# Recognizing a mixed surface on a GP-PDE domain-containing protein

A surface that sets aromatic rings beside polar and charged groups poses two problems at once: a binder must cover the rings, and it must replace the water that it strips from their neighbors. The target here, a GP-PDE domain-containing protein, presented such a site to a three-helix minibinder of 70 residues.

Target sequence: MRIISHRGNIRGRVPGRENAPSYIDCAIGNGYDVEIDVWLVDGEYWLGHDKPQYKVTWNWIFHRQFNLWLHCKNVEAAKSLSVFQSFCHTGDPYSYTSHGKVWLHDLEQTFDDKTIIPLLDWELVDSFKTHIKNEIPLGICTDYPYMLND

Starting binder: MPSYADRVSEEAFDAVVGDGRDPDAAEAIRLLSGALQREMDRTGGRPSAEDLDRYLDAVERILDEAERRR

Modelled complex:
Amino acid sequence: MRIISHRGNIRGRVPGRENAPSYIDCAIGNGYDVEIDVWLVDGEYWLGHDKPQYKVTWNWIFHRQFNLWLHCKNVEAAKSLSVFQSFCHTGDPYSYTSHGKVWLHDLEQTFDDKTIIPLLDWELVDSFKTHIKNEIPLGICTDYPYMLND
Amino acid sequence: MPSYADRVSEEAFDAVVGDGRDPDAAEAIRLLSGALQREMDRTGGRPSAEDLDRYLDAVERILDEAERRR
């Protein structure tokens, strides 16, 4: 099962560090994949949830591509980054990634072994750990990835 | 393990993939990346040094071939 840090968080939200390149590298160094918010604006790549915040290069993304889940925030980013594991959110209960995975946005939907489930809150991760018996998703994305360590 | 920084230049990639000048090369690179992603899903780990090296060699060849076709 893939353990995916939401925006670089490890032990809960740190809003001032979310999507920061050094914070992401720390989460990768702890053995997690990371979901990051990405923009392409005037030929430049940026990380940030609500707006472009941290400038990065294509090489920065390329060298981390096998640890990253790229949430593309505009159409330009989605078109450019489809080579990598990327997705858009459209308000639907799920998204397909560029490599054929399912990212749930509505936890009432069913899932399978190709599905990433965002369990952002501590209580959701705790409940999942208590009731994991039958179906293992492809991965869990959370602000609390440390709770999923063996 | 291999240094990613020196294997694929942003300039070479932009000429082929980013500018959309060679959609066949871009698709080939996407398929290679996807194959390695599926292997990671099966094993639950990162690509081996050998698999990553083969991937980077293949990307370089695709980019070089695309440049020669211009």
């Amino acid at each position: 099962m893939r353990i995916i840090s939401h925006r670089g968080n490890i032990r809960g939200r740190v809003p001032g560090r979310e999507n920061a390149p050094s914070y992401i590298d720390c989460a990768i160094g702890n053995g997690y994949d990371v979901e990051i918010d990405v923009w392409l604006v005037d030929g430049e790549y940026w990380l940030g949830h609500d707006k472009p915040q941290y400038k990065v290069t294509w090489n920065w993304i390329f060298h981390r591509q096998f640890n990253l889940w790229l949430h593309c925030k505009n159409v330009e980013a989605a078109k450019s980054l489809s080579v990598f594991q990327s997705f858009c959110h459209t308000g639907d209960p799920y998204s397909y990634t560029s490599h054929g995975k399912v990212w749930l946005h509505d936890l009432e939907q069913t899932f399978d072994d190709k599905t990433i489930i965002p369990l952002l809150d501590w209580e959701l991760v705790d409940s999942f750990k208590t009731h994991i018996k039958n179906e293992i998703p492809l991965g869990i994305c959370t602000d609390y990835p440390y709770m999923l360590n063996d | 393990m291999p240094s990613y920084a020196d294997r694929v230049s942003e300039e070479a990639f932009d000429a082929v993939v980013g500018d959309g000048r060679d959609p066949d090369a871009a698709e080939a690179i996407r398929l290679l990346s996807g194959a390695l992603q599926r292997e990671m899903d099966r094993t639950g780990g990162r690509p081996s040094a050998e698999d990553l090296d083969r991937y980077l060699d293949a990307v370089e060849r695709i980019l070089d071939e695309a440049e020669r076709r211009r």

All structures and binding outcomes were computed, and none was tested by experiment. Each trial introduced mutations into the template, meaning the best binder so far.

## 1. Q37L

The Q37L variant was predicted to bind far less avidly than the template. Glutamine in helix 2 had rested against target F66, whereas the leucine variant could not be placed reliably. Polar target groups nearby may have made a purely nonpolar side chain unsuitable.

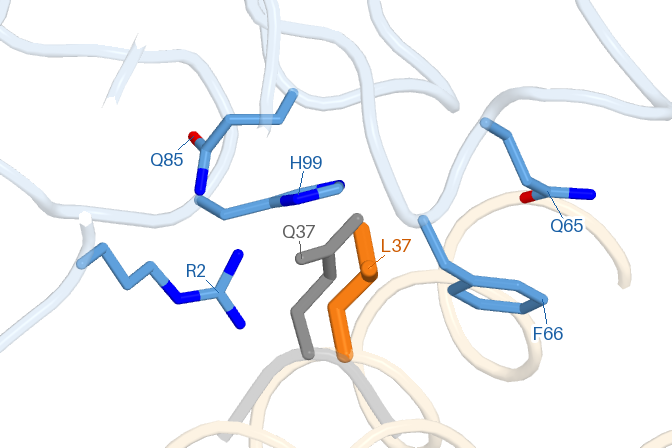
Q37L, with the old side chain gray, the new one orange, and target R2, Q65, F66, Q85 and H99 blue. Throughout, dashed lines are the polar contacts of just the one model drawn; the text goes by what most predictions agree on, which may be fewer bonds.

## 2. F13W

Calculations indicated that F13W favored complex formation, and the variant became the template. Phenylalanine in helix 1 had touched target W58 and V83. Tryptophan kept both and reached target F62 and F84, so its larger ring probably covered the hydrophobic patch more fully.

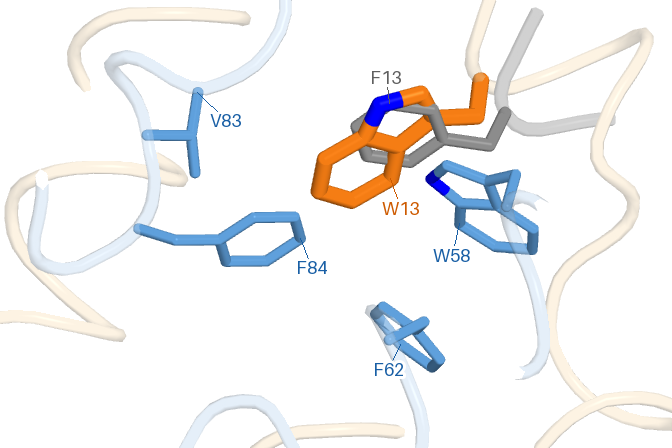
F13W beside target W58, F62, V83 and F84.

## 3. V8I

With V8I, the binder was expected to bind much worse. Valine in helix 1 had nestled against target W58 and F62, and no dependable complex emerged with isoleucine. There may have been no room for another carbon.

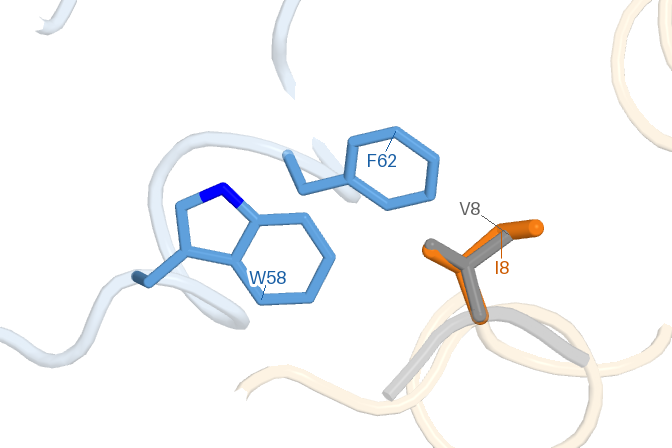
V8I overlaid on the template's pose, near target W58 and F62.

## 4. L52K

Computed binding strength for L52K was far below the template's. Leucine in helix 3 had leaned on target F66, and lysine left the binding mode uncertain. The cost of bringing a charge to a nonpolar contact was a plausible cause.

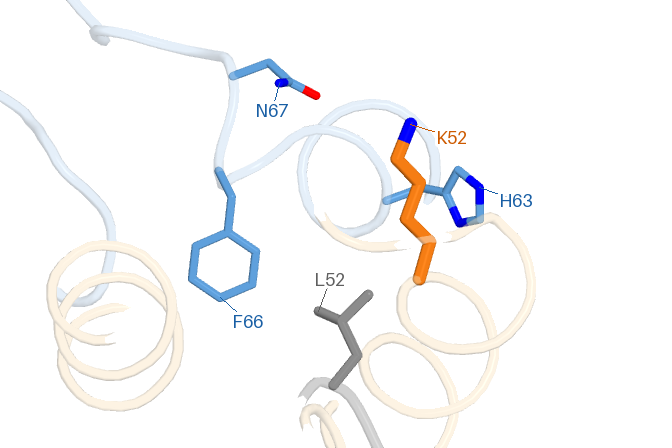
L52K overlaid on the template's pose, near target H63, F66 and N67.

## 5. D41L

Binding was modelled for D41L, which hurt it severely. Aspartate in helix 2 had formed salt bridges with target R2 and K101 while touching target L138. Leucine could not pair with these cations, which probably explained why no convincing complex was found.

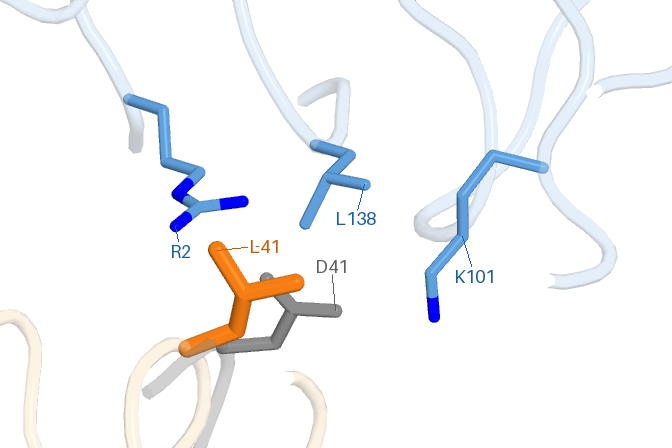
D41L overlaid on the template's pose, near target R2, K101 and L138.

## 6. R30L/D41T/P47D

The R30L/D41T/P47D variant was expected to bind much less avidly and had no reliable orientation. Binder R30 had touched target V83 and hydrogen-bonded to the backbone of target S98, D41 had supplied the salt bridges, and P47 had met target F66. Any of the substitutions could have been responsible.

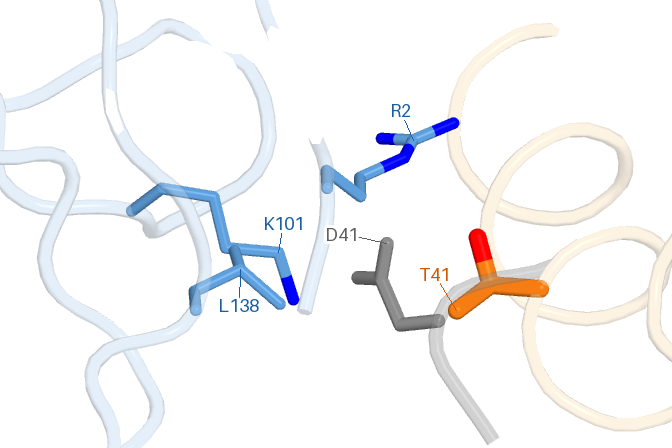
D41T overlaid on the template's pose, near target R2, K101 and L138.

## 7. V17F/M40I

Calculations indicated that V17F/M40I strongly disfavored complex formation, leaving no trustworthy arrangement. Binder V17 had only grazed target V83, while M40 had lain against target F66. Both replacements were hydrophobic, which suggested a problem of shape at one or both positions.

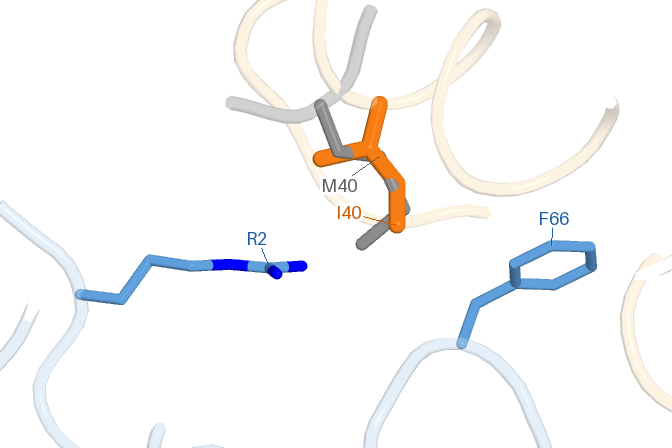
M40I overlaid on the template's pose, near target R2 and F66.

## 8. Y4Q/D41S/R46E

With Y4Q/D41S/R46E, predicted binding was far worse and the geometry unresolved. Binder Y4 had contacted target H63, and R46 had hydrogen-bonded to the backbone of target I28. Loss of the charge at binder position 41 may have sufficed, but its effect was not isolated.

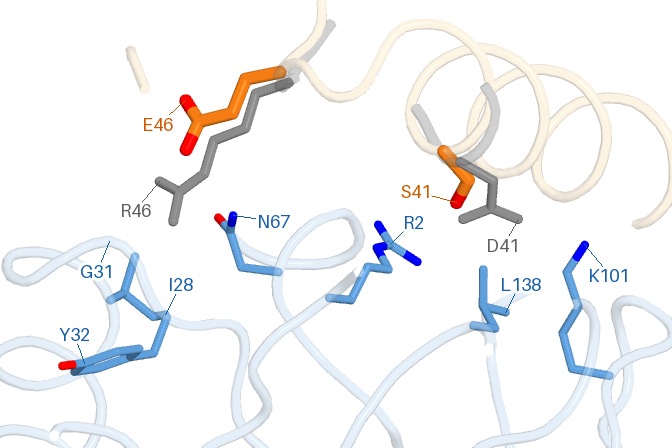
D41S and R46E overlaid on the template's pose, with target residues including R2, I28, N67 and K101.

## 9. E10D/Q37R/L52F

Modelled binding strength for E10D/Q37R/L52F fell sharply, and no credible complex remained. Binder E10 had touched target W58, while Q37 and L52 had touched target F66. Q37 had also hydrogen-bonded to target R2, so repulsion between arginines was one possible contributor.

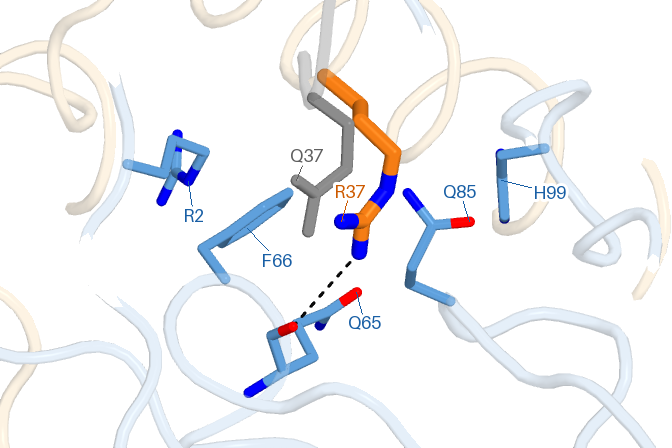
Q37R beside target R2, Q65, F66, Q85 and H99.

## 10. D24V/Q37S

Binding was computed for D24V/Q37S, which helped it, and both mutations entered the template. Position 24 made no lasting target contact before or after. Serine 37 gave up glutamine's hydrogen bond and merely brushed target R2, F66, Q85 and H99.

Binder Y4 gained target F62, but binder V8, L52 and Y55 lost their packing against target W58, F66 and F62, respectively. These contacts did not explain the gain, and neither mutation could be credited alone.

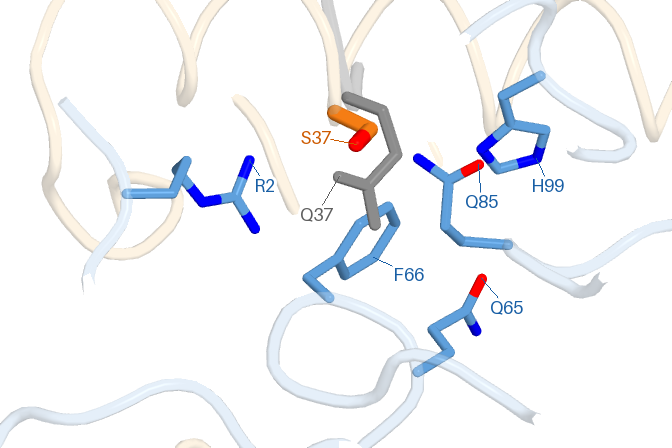
Q37S beside target R2, Q65, F66, Q85 and H99.

## 11. L32I

The L32I variant was predicted to bind about as well as the template, which was retained. Neither isomer engaged the target steadily from this helix 2 position, consistent with a neutral exchange.

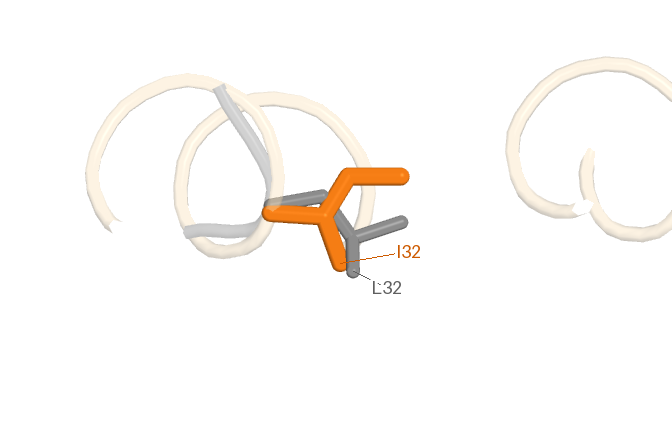
L32I, with no target residue near enough to draw.

## 12. M1Y/D41F

Calculations indicated that M1Y/D41F heavily disfavored association, with no well-defined complex. Binder M1 had made no persistent contact, so the likelier cause was the loss of aspartate's pairing with target R2 and K101.

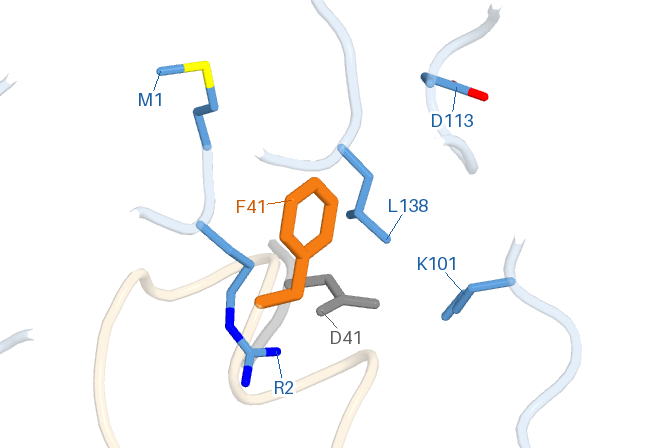
D41F overlaid on the template's pose, with target residues including R2, K101 and L138.

## 13. S33N

With S33N, the binder was expected to bind far worse. Asparagine kept serine's hydrogen bond to target Q65, added one to the backbone of target V83 and touched target H99. The binder shifted, however: helix 1 gained contacts with target N59 and H63, but its Y4 and V8 left target F62 and its E10 left target W58. The longer side chain apparently won local contacts at the expense of packing elsewhere.

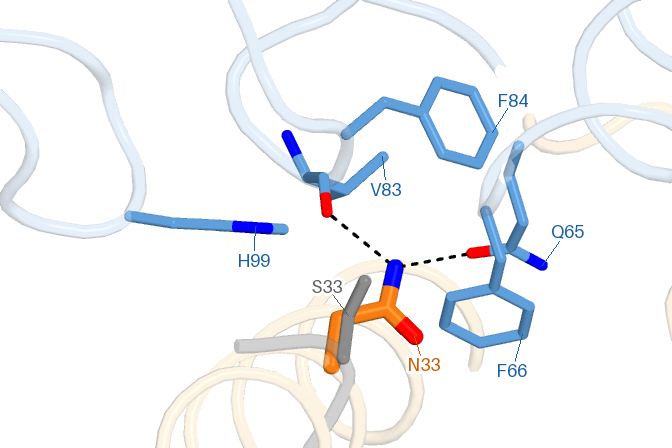
S33N beside target Q65, F66, V83, F84 and H99.

## 14. E10W/R30T/Y55Q

Predicted binding strength for E10W/R30T/Y55Q was much lower than for the template. The binder moved, and W10 met target F62 and H63 instead of W58. Threonine 30 kept target V83 but lost target S82 and the backbone bond to S98. Glutamine 55 preserved none of tyrosine's contacts with target Q65 and F66. New hydrogen bonds from binder D14 to target N59 and H63 seemingly could not compensate.

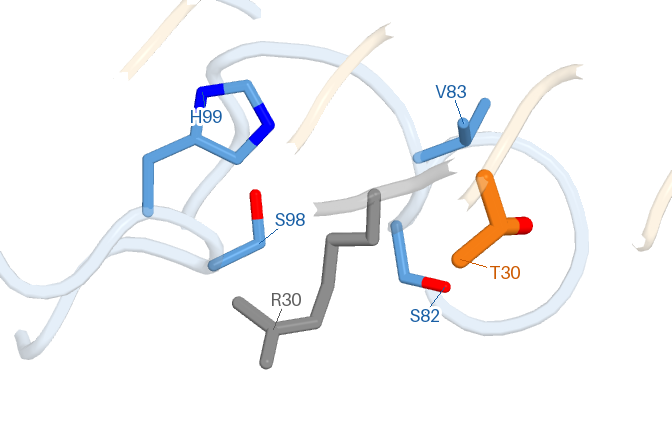
R30T beside target S82, V83, S98 and H99.

## 15. Y4H/W13I/D41W

Binding was modelled for Y4H/W13I/D41W, which greatly impaired it and left the binder without a clear placement. The mutations altered the side chain facing target F62 and H63, removed the large ring from the hydrophobic patch and eliminated the salt-bridging carboxylate. Their effects could not be separated.

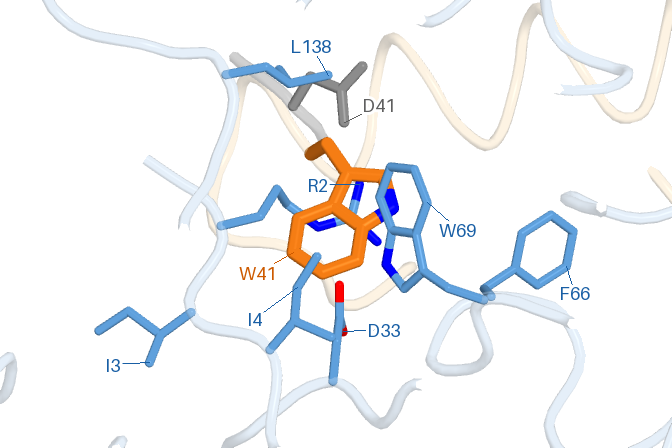
D41W overlaid on the template's pose, with target residues including R2, F66, W69 and L138.

## 16. W13F/L32I/L52K

The W13F/L32I/L52K variant was predicted to bind far less avidly. Position 13 lost target F62, position 32 stayed out of steady contact, and lysine 52 lay against target F66. Binder S37 gained hydrogen bonds to target Q85 and K101, but binder S33 lost its bond to target Q65. The earlier single mutations cast suspicion on W13F and L52K.

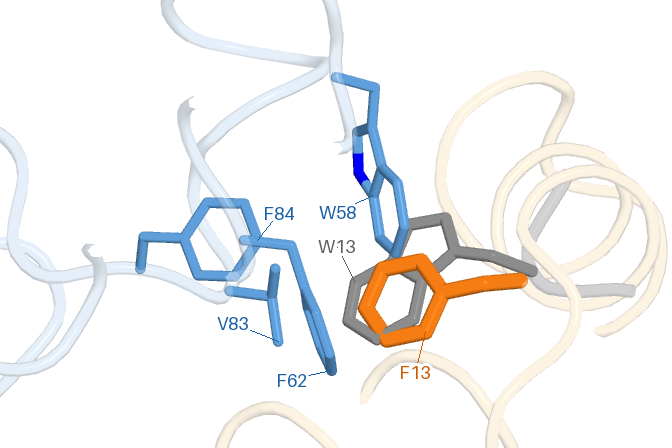
W13F beside target W58, F62, V83 and F84.

## 17. V8G

Calculations indicated that V8G strongly disfavored complex formation. Glycine gave up valine's contact with target F62, and the binder shifted. Despite new polar contacts elsewhere, binder Y4, E10 and W13 parted from target F62, W58 and F84, respectively. Glycine's flexibility may also have weakened helix 1.

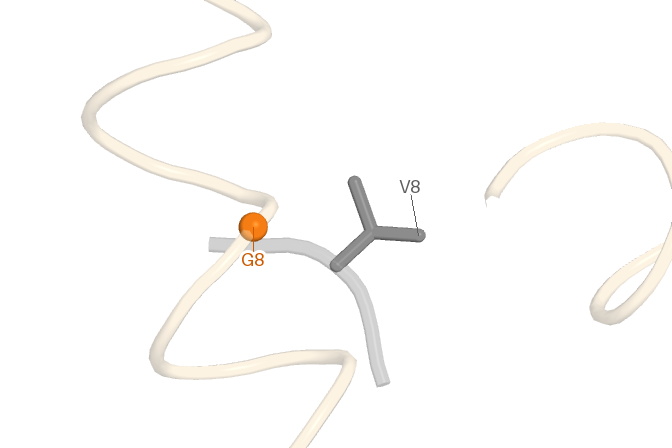
V8G, with the old binder laid onto the new pose and no target residue near enough to draw.

## 18. I29M/R46N/L52M

With I29M/R46N/L52M, the binder was expected to bind worse. Methionine 29 only skimmed target V83, where isoleucine had packed, and binder R30 lost target S82. Position 46 traded a hydrogen bond to the backbone of target I28 for one to target N67. The gains, including methionine 52 against target F66, apparently fell short of the losses.

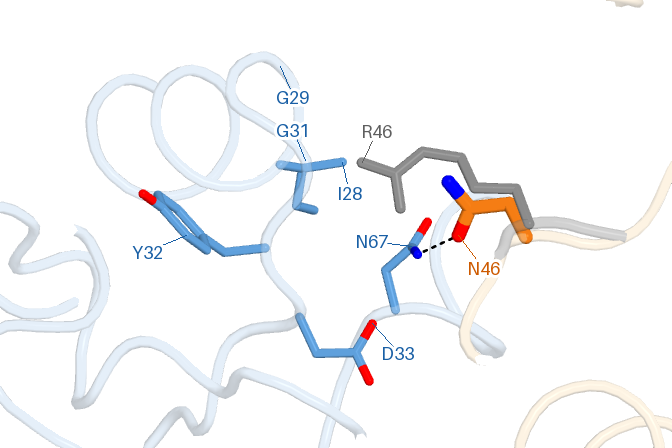
R46N, with target residues including I28, G29 and N67.

## 19. Y4R/M40R/E65R

Computed binding strength for Y4R/M40R/E65R was far higher, and the variant became the template. Position 4 lost target F62 and H63, position 40 exchanged target F66 for a glancing approach to target R2, and position 65 remained without a steady partner. The arginines' own contacts therefore did not explain the result.

Helix 1 changed partners, however. Binder D6 gained hydrogen bonds to target N59 and H63, and the backbone of binder S9 bonded to target W58. Meanwhile binder V8 and W13 left target F62, and binder E10 left target W58. A better seating of this helix was plausible, though attributable to no single mutation.

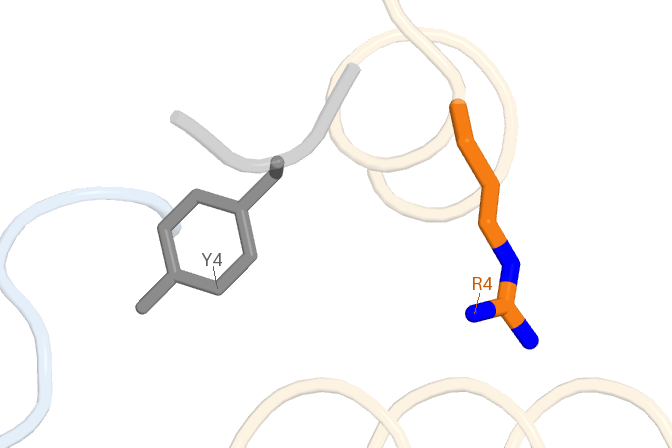
Y4R, with the old binder laid onto the new pose and no target residue near enough to draw.

## What the target asked of a binder

The best design came from trial 19. It carried Y4R/F13W/D24V/Q37S/M40R/E65R and was predicted to bind far better than the starting binder, through a confidently modelled interface.

Final binder: MPSRADRVSEEAWDAVVGDGRDPVAAEAIRLLSGALSRERDRTGGRPSAEDLDRYLDAVERILDRAERRR

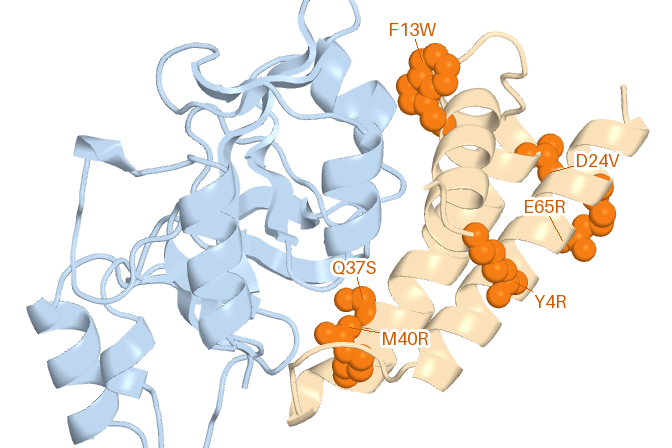
The final complex, with the target pale blue, the binder pale orange and side chains that differ from the start as orange spheres.

The predictions favored nonpolar cover for the target's hydrophobic residues. Binder W13, V16 and V17 covered target W58, with tryptophan preferred to phenylalanine at position 13. Binder V16 and I29 met target V83, binder Y55 and L56 met target F62, and binder L36, P47, L52 and Y55 gathered around target F66.

Around this core they favored matched polar groups: aspartate at 41 for target R2 and K101, serine at 33 and tyrosine at 55 for target Q65, and arginine at 30 for the backbone of target S98. The best design also placed serine at 37 against target R2, and its D6 and S9 bonded to target N59.

They disfavored every variant lacking D41, as well as leucine at 37, lysine at 52, asparagine at 33, and isoleucine or glycine at 8. Extra local contacts were not enough when they came with a loss of packing across the rest of the site.